# Side-chain swaps in a minibinder against Collimonas chorismate mutase

The site on Collimonas chorismate mutase posed a problem of mixed chemistry. Its largely helical surface interspersed nonpolar side chains with charged and polar ones, so a binder had to cover hydrophobic patches without stranding the neighbouring charges away from water or a partner. The starting design was a 64-residue minibinder with two helices flanked by loops.

Target sequence: MKFSKTPSLGKFFACWFLLFLLAGCQGMAPAPGAADAAQVDRLLTLIDQRLAVAPLVAKAKWNSGGAVNDPPREQLILDAVVAQAKGLDPVFARRFFQAQFDASKAMQLGLHAQWRRQGQGRFDDAPDLGRDVRPVLDRLTPELIAELEKIQPILAQPGMAAYIAMRSKVLVRGDLDGEPRRVALQGWLKN

Starting binder sequence: VKDYDEYSPEEQAEIIRELNRLMDEALRMEREALRRGDPAGVREAERAIKRVFDEIMFYAWPNF

The two are predicted to dock like this:
């Protein structure tokens, strides 16, 4: 009779052990295969290269007083990019490029806020947007579209969104406490 | 040729309206060619979309 009450302690220990095992497994995301991992790293590298343009644009806009937010211009460019991306689901393509545009704006607005607090004057090293920045974006846009065609079929794999988020902390710049990086990943990851 | 930001606000608005019109026309060409099952017409529309895209990138350079 005394040993029948000790099984209740064994029952509690077994239940606790089972709950511990289940909780422990929930924190593990499967790693993608090497080929899929390479595609992810290539996409994130392109995202980083595009985001690297934003500080240059921010300097030019700071000097000129030009608007960072320009919704009619943004919509025109977004529609054009989606129309060009024939190999992509248009909803996915729109969400992805919207995120990249928003990330660039977050970088530019955040830098302008910082420069305003610092009393920053005109930059002597501001780029010419047509000469210095346009060719970079002209190259990156078709490269991003091509890489997204490879990513689109693998994006629904279990744990892929968590893997991309993890790799982004290595491969995508973390300016402004990583806010532009977080914005660049919004809206197009499968979860 | 001027950078987009060097145009007046009225000129900027006119550039945006014209580029939107050209893109809408090119997209209409594509929809019509797809509807009639015309692969050559689809390829022609795709070329028109590409030309308008290149012009948009030239004039309306992304802020983003």
């Amino acid at each position: 009779m005394k040993f029948s009450k000790t099984p209740s302690l064994g029952k509690f220990f077994a239940c606790w052990f089972l709950l511990f095992l289940l909780a422990g497994c929930q924190g593990m995301a499967p790693a993608p295969g090497a080929a899929d991992a390479a595609q992810v790293d290539r996409l994130l590298t392109l995202i980083d290269q595009r985001l690297a343009v934003a500080p240059l644009v921010a300097k030019a806009k700071w000097n000129s007083g030009g608007a960072v937010n320009d919704p009619p211009r943004e919509q025109l460019i977004l529609d054009a990019v989606v129309a060009q991306a024939k190999g992509l689901d248009p909803v996915f393509a729109r969400r992805f490029f919207q995120a990249q545009f928003d990330a660039s704006k977050a970088m530019q607005l955040g830098l302008h806020a910082q420069w305003r607090r610092q009393g920053q004057g005109r930059f002597d090293d501001a780029p010419d947007l047509g000469r210095d920045v346009r060719p970079v974006l002209d190259r990156l846009t078709p490269e991003l579209i091509a890489e997204l065609e490879k990513i689109q079929p693998i994006l629904a794999q279990p744990g892929m969104a968590a893997y991309i988020a993890m790799r982004s902390k290595v491969l995508v710049r973390g300016d402004l406490d990583g806010e532009p990086r977080r914005v660049a990943l919004q809206g197009w990851l499968k979860n | 040729v001027k950078d987009y930001d060097e145009y007046s606000p009225e000129e900027q608005a006119e550039i945006i309206r014209e580029l939107n019109r050209l893109m809408d026309e090119a997209l209409r060409m594509e929809r019509e060619a797809l509807r009639r099952g015309d692969p050559a017409g689809v390829r022609e529309a795709e070329r028109a979309i590409k030309r308008v895209f290149d012009e948009i990138m030239f004039y309306a350079w992304p802020n983003f």

Binding was never measured, and all structures and outcomes described here were computed. Each variant carried one swap in the binder and was compared with the reference, meaning the best design up to that point.

## 1. Isoleucine 56 to phenylalanine

The swap of isoleucine 56 to phenylalanine scored below the starting design, which remained the reference. From the binder's second helix, Ile56 had rested against target Leu76, Ile77 and Ala80. The variant could not be placed reliably on the target, so its contacts were unknown. Both side chains are hydrophobic, which suggested that the difficulty lay in the size or shape of the ring.

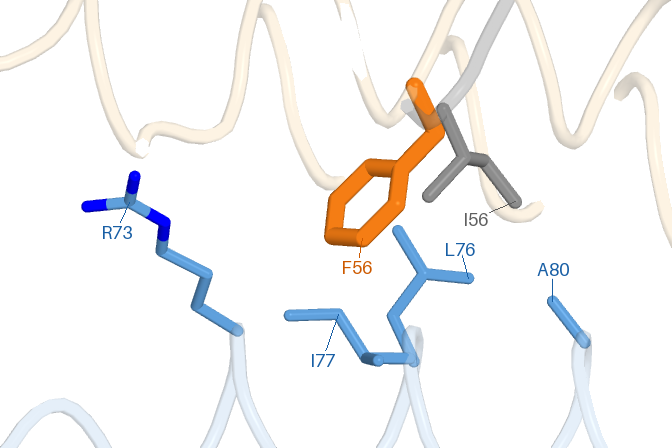
Isoleucine 56 (gray) to phenylalanine (orange), with target Arg73, Leu76, Ile77 and Ala80 in blue. Here and below, any dashes link polar atoms that lie close in one sampled model; the text goes by what most predictions agree on, which may be fewer bonds.

## 2. Isoleucine 56 to tyrosine

When isoleucine 56 was changed to tyrosine, predicted binding was weaker. No dependable arrangement replaced the original packing against target Leu76, Ile77 and Ala80. Because phenylalanine had also scored below the reference, the bulky ring was a likelier cause than the hydroxyl group.

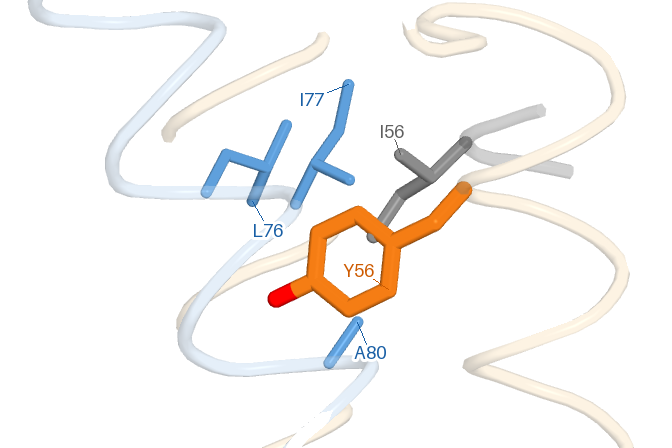
Isoleucine 56 to tyrosine, beside target Leu76, Ile77 and Ala80.

## 3. Asparagine 20 to serine

Changing asparagine 20 to serine was predicted to be neutral, and the swap was not kept. Either residue at this first-helix position only grazed target Leu76, so shortening the polar side chain probably sacrificed little. Binder Ile16 gained contact with the same leucine, without evident benefit.

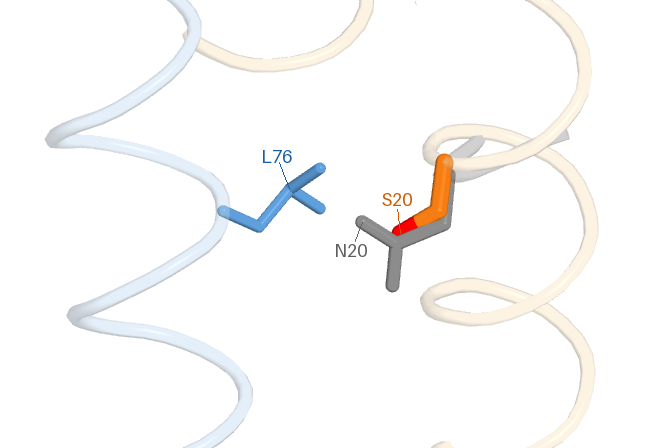
Asparagine 20 to serine, near target Leu76.

## 4. Lysine 50 to arginine

The lysine 50 to arginine variant scored about level with the reference and did not replace it. The swap preserved a long, positively charged side chain on the second helix, and contact with target Gln84 stayed marginal. Binder Ile16 again settled against target Leu76.

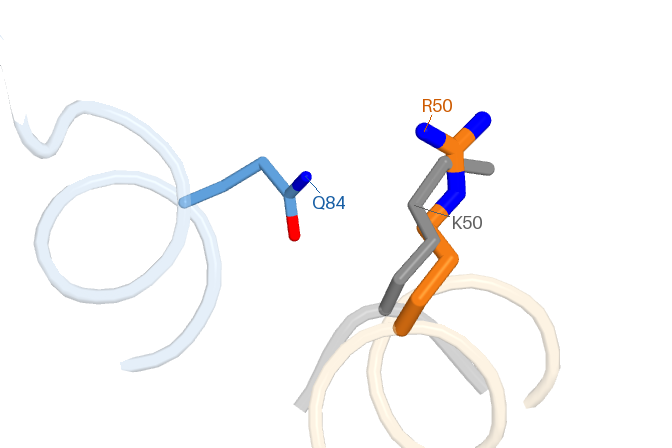
Lysine 50 to arginine, near target Gln84.

## 5. Leucine 27 to phenylalanine

Swapping leucine 27 to phenylalanine was predicted to be deleterious, so leucine stayed. In the binder's first helix, Leu27 had made only glancing contact with target Ala83, and the variant yielded no trustworthy complex. The ring may have crowded the target or the binder's own helices, but so slight a contact did not establish a cause.

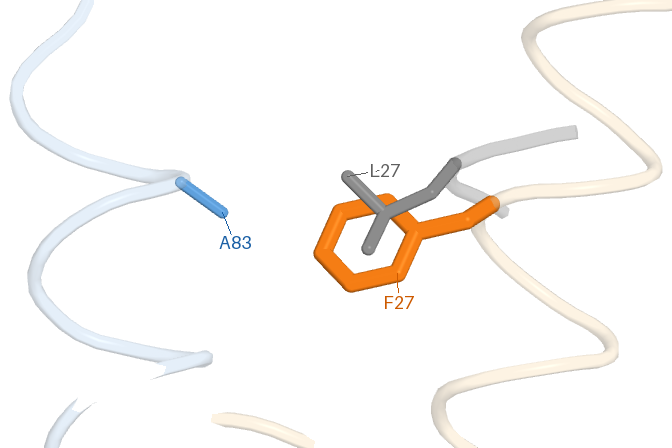
Leucine 27 to phenylalanine, with target Ala83.

## 6. Phenylalanine 64 to leucine

The swap of phenylalanine 64 to leucine left predicted binding essentially unchanged and was not adopted. At the binder's C terminus, Phe64 had lain against target Glu74, Ile77, Phe101 and Lys105 while its backbone hydrogen-bonded to Arg50. Leucine instead contacted target Arg50 and Leu137 and made a backbone hydrogen bond to Ser104.

Elsewhere, binder Asp5 lost its salt bridge to target Lys61, and binder Asn63 its backbone hydrogen bond to target Gln108. The terminus appeared able to trade one set of contacts for another of similar value.

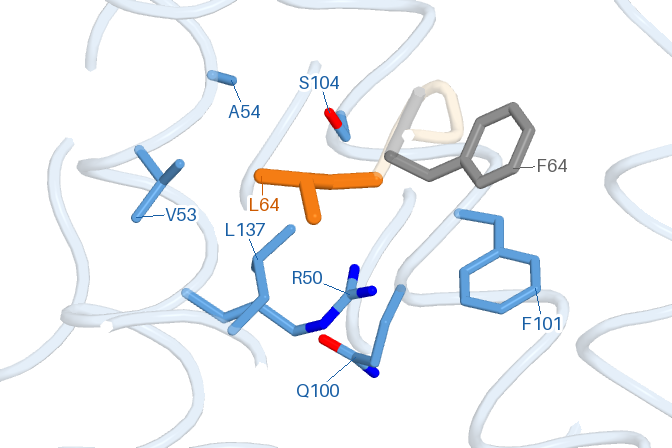
Phenylalanine 64 to leucine, among target residues including Arg50, Phe101, Ser104 and Leu137.

## 7. Glutamate 46 to arginine

With glutamate 46 changed to arginine, the design was expected to be a stronger binder and became the reference. This second-helix position barely reached target Lys86 before or after the swap, and the salt bridge between binder Asp5 and target Lys61 disappeared. The contacts did not explain the gain, particularly as a positive charge near lysine would ordinarily be unfavorable.

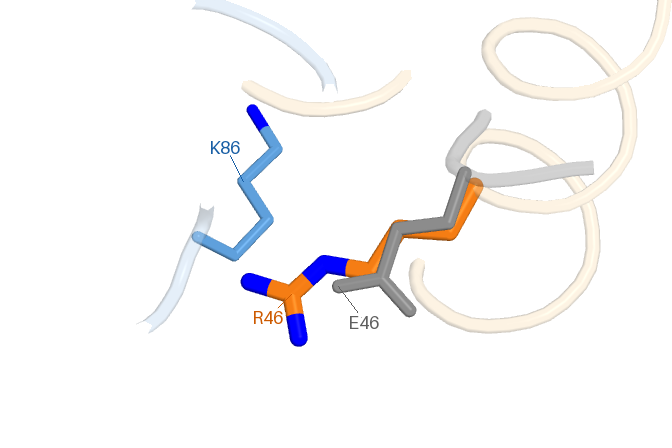
Glutamate 46 to arginine, near target Lys86.

## 8. Aspartate 5 to valine

The swap of aspartate 5 to valine scored far below the new reference. In the binder's N-terminal loop, Asp5 had formed a salt bridge with target Arg73, whereas the variant had no well-defined position on the target. Valine cannot pair with a guanidinium group, so the swap plausibly removed an electrostatic anchor for this loop.

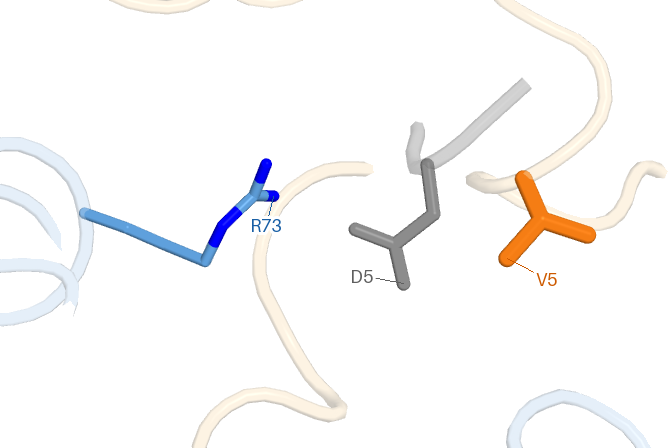
Aspartate 5 to valine, with target Arg73.

## 9. Isoleucine 56 to tryptophan

Changing isoleucine 56 to tryptophan made predicted binding much weaker. Isoleucine had fitted against target Leu76, Ile77 and Ala80, but with tryptophan the binding geometry became uncertain. All three aromatic swaps here had thus scored below their references, consistent with a closely packed patch that had little room for a ring.

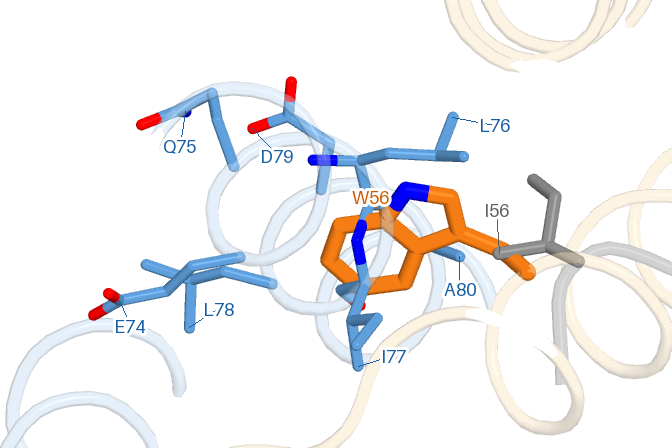
Isoleucine 56 to tryptophan, overlaid on the reference pose, with target residues Glu74 through Ala80.

## 10. Methionine 23 to leucine

The methionine 23 to leucine variant scored far above the reference, and the swap was carried forward with Arg46. From the binder's first helix, Met23 had contacted target Ala80; leucine kept that contact and also reached Asp79. On the second helix, binder Ile49 came to rest against target Ala83. Leucine is branched, less flexible than methionine and well suited to helices, so it may have seated both binder helices more snugly.

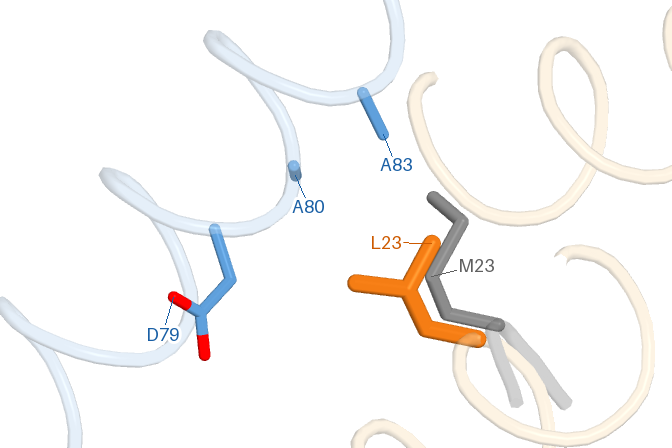
Methionine 23 to leucine, facing target Asp79, Ala80 and Ala83.

## 11. Phenylalanine 64 to threonine

Swapping phenylalanine 64 to threonine was predicted to be neutral, and phenylalanine was retained. In this reference the ring lay against target Ile77 and Phe101. Threonine gave up that packing but kept the backbone hydrogen bond to target Arg50 and added one to Ser104, while binder Pro62 lost contact with target Val133. Together with the leucine variant, this suggested that the terminal backbone could hold its place without an aromatic side chain.

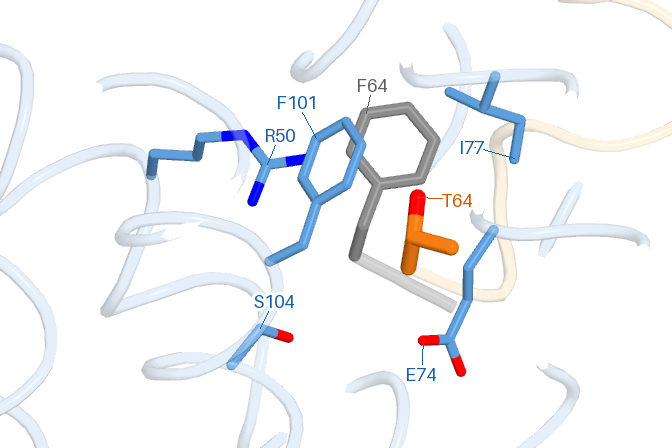
Phenylalanine 64 to threonine, with target Arg50, Glu74, Ile77, Phe101 and Ser104.

## 12. Leucine 23 to tyrosine

The leucine 23 to tyrosine variant was expected to be a much weaker binder, so Leu23 remained. Where leucine had contacted target Asp79 and Ala80, tyrosine lay against Ala80 and Ala83 and hydrogen-bonded to the Ala80 backbone. Binder Ile49 lost its contact with target Ala83, as did binder Pro62 with target Val133. The ring probably intruded where Ile49 had packed, at a cost that the new hydrogen bond did not repay.

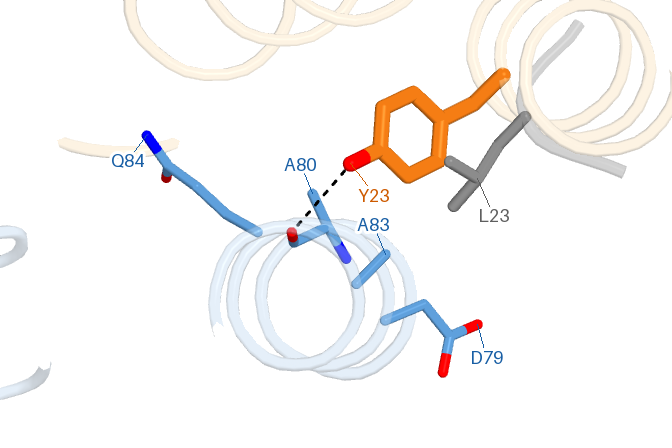
Leucine 23 to tyrosine, facing target Asp79, Ala80, Ala83 and Gln84.

## 13. Tryptophan 61 to proline

The swap of tryptophan 61 to proline was predicted to be strongly beneficial, and it joined Leu23 and Arg46 in the reference. Both residues, in the binder's C-terminal loop, made a backbone hydrogen bond to target Arg73 and leaned on Arg134.

The differences lay nearby. Binder Pro62 took over contact with target Ile77 from binder Ile56 and Ala60. Binder Asn63 gained a backbone hydrogen bond to target Lys61, and target Arg73 gained packing from binder Phe64 while losing a backbone hydrogen bond with binder Tyr59. Proline restricts backbone rotation and may have favored a loop shape that fitted the site better.

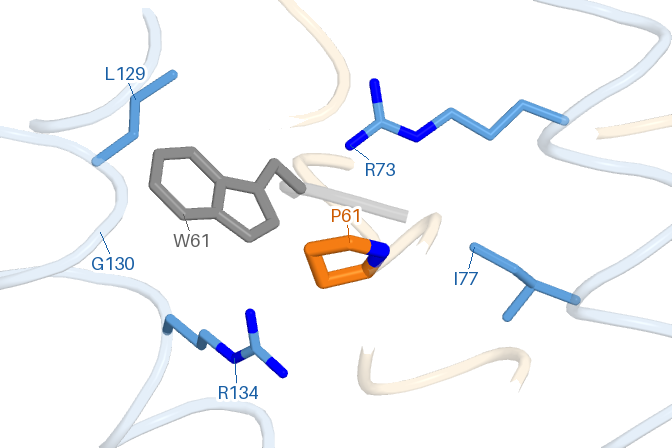
Tryptophan 61 to proline, with target Arg73, Ile77, Leu129, Gly130 and Arg134.

## 14. Isoleucine 16 to valine

Changing isoleucine 16 to valine left predicted binding about the same, and the reference stood. In the binder's first helix, Ile16 had touched target Pro72, Arg73 and Leu76. The shorter valine lost only Arg73, a contact that was perhaps dispensable because both binder loops also engaged that residue.

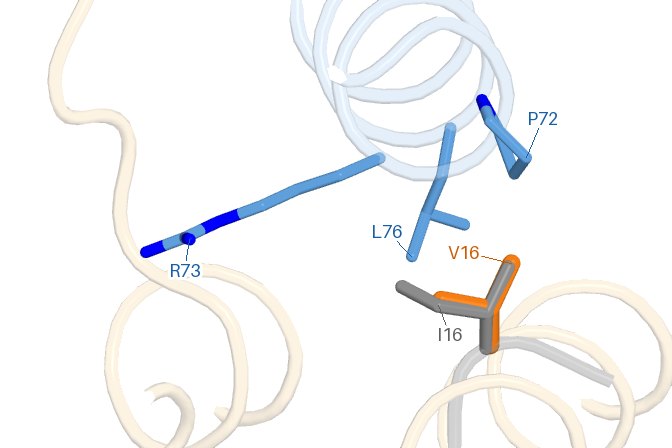
Isoleucine 16 to valine, beside target Pro72, Arg73 and Leu76.

## 15. Tyrosine 4 to arginine

The tyrosine 4 to arginine variant scored far below the reference. Tyr4, in the binder's N-terminal loop, had rested on target Arg73, and no reliable placement emerged after the swap. Aromatic rings can pack favorably against arginine, so lost packing and repulsion between like charges were both plausible causes.

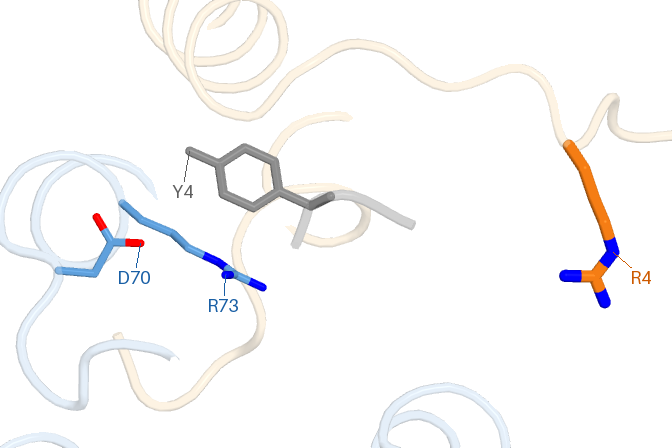
Tyrosine 4 to arginine, overlaid on the reference pose, with target Asp70 and Arg73.

## Best design and predicted preferences of the site

The best design was variant 13, which combined methionine 23 to leucine, glutamate 46 to arginine and tryptophan 61 to proline. It scored far above the starting design, and its interface was modelled with confidence.

Final binder sequence: VKDYDEYSPEEQAEIIRELNRLLDEALRMEREALRRGDPAGVREARRAIKRVFDEIMFYAPPNF

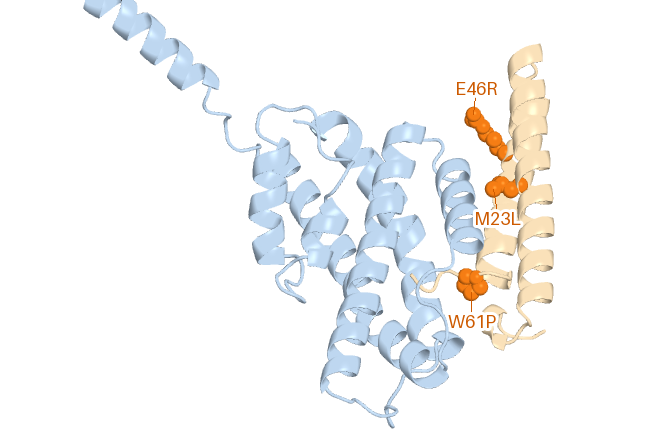
The final complex, with the target in pale blue, the binder in pale orange and side chains that differ from the start as orange spheres.

Along the target helix from Leu76 to Ala83, the predictions favored compact, branched hydrophobic side chains: leucine at binder positions 23 and 27 and isoleucine at 56. Binder Leu19, Ile49 and Phe53 extended this face, and Glu30 paired with target Lys86, although none of these was varied. Beside target Arg73, the predictions favored the aromatic ring of binder Tyr4 and the negative charge of Asp5.

In the binder's C-terminal region, which made backbone hydrogen bonds to target Arg50, Lys61, Arg73, Gln108 and Arg134, proline was preferred to tryptophan at position 61. Arginine was preferred to glutamate at binder position 46 for unclear reasons, while positions 16, 20, 50 and 64 tolerated the swaps tried. The predictions argued against aromatic rings at binder positions 23, 27 and 56, against arginine at position 4, and against trading the carboxylate at position 5 for a nonpolar side chain.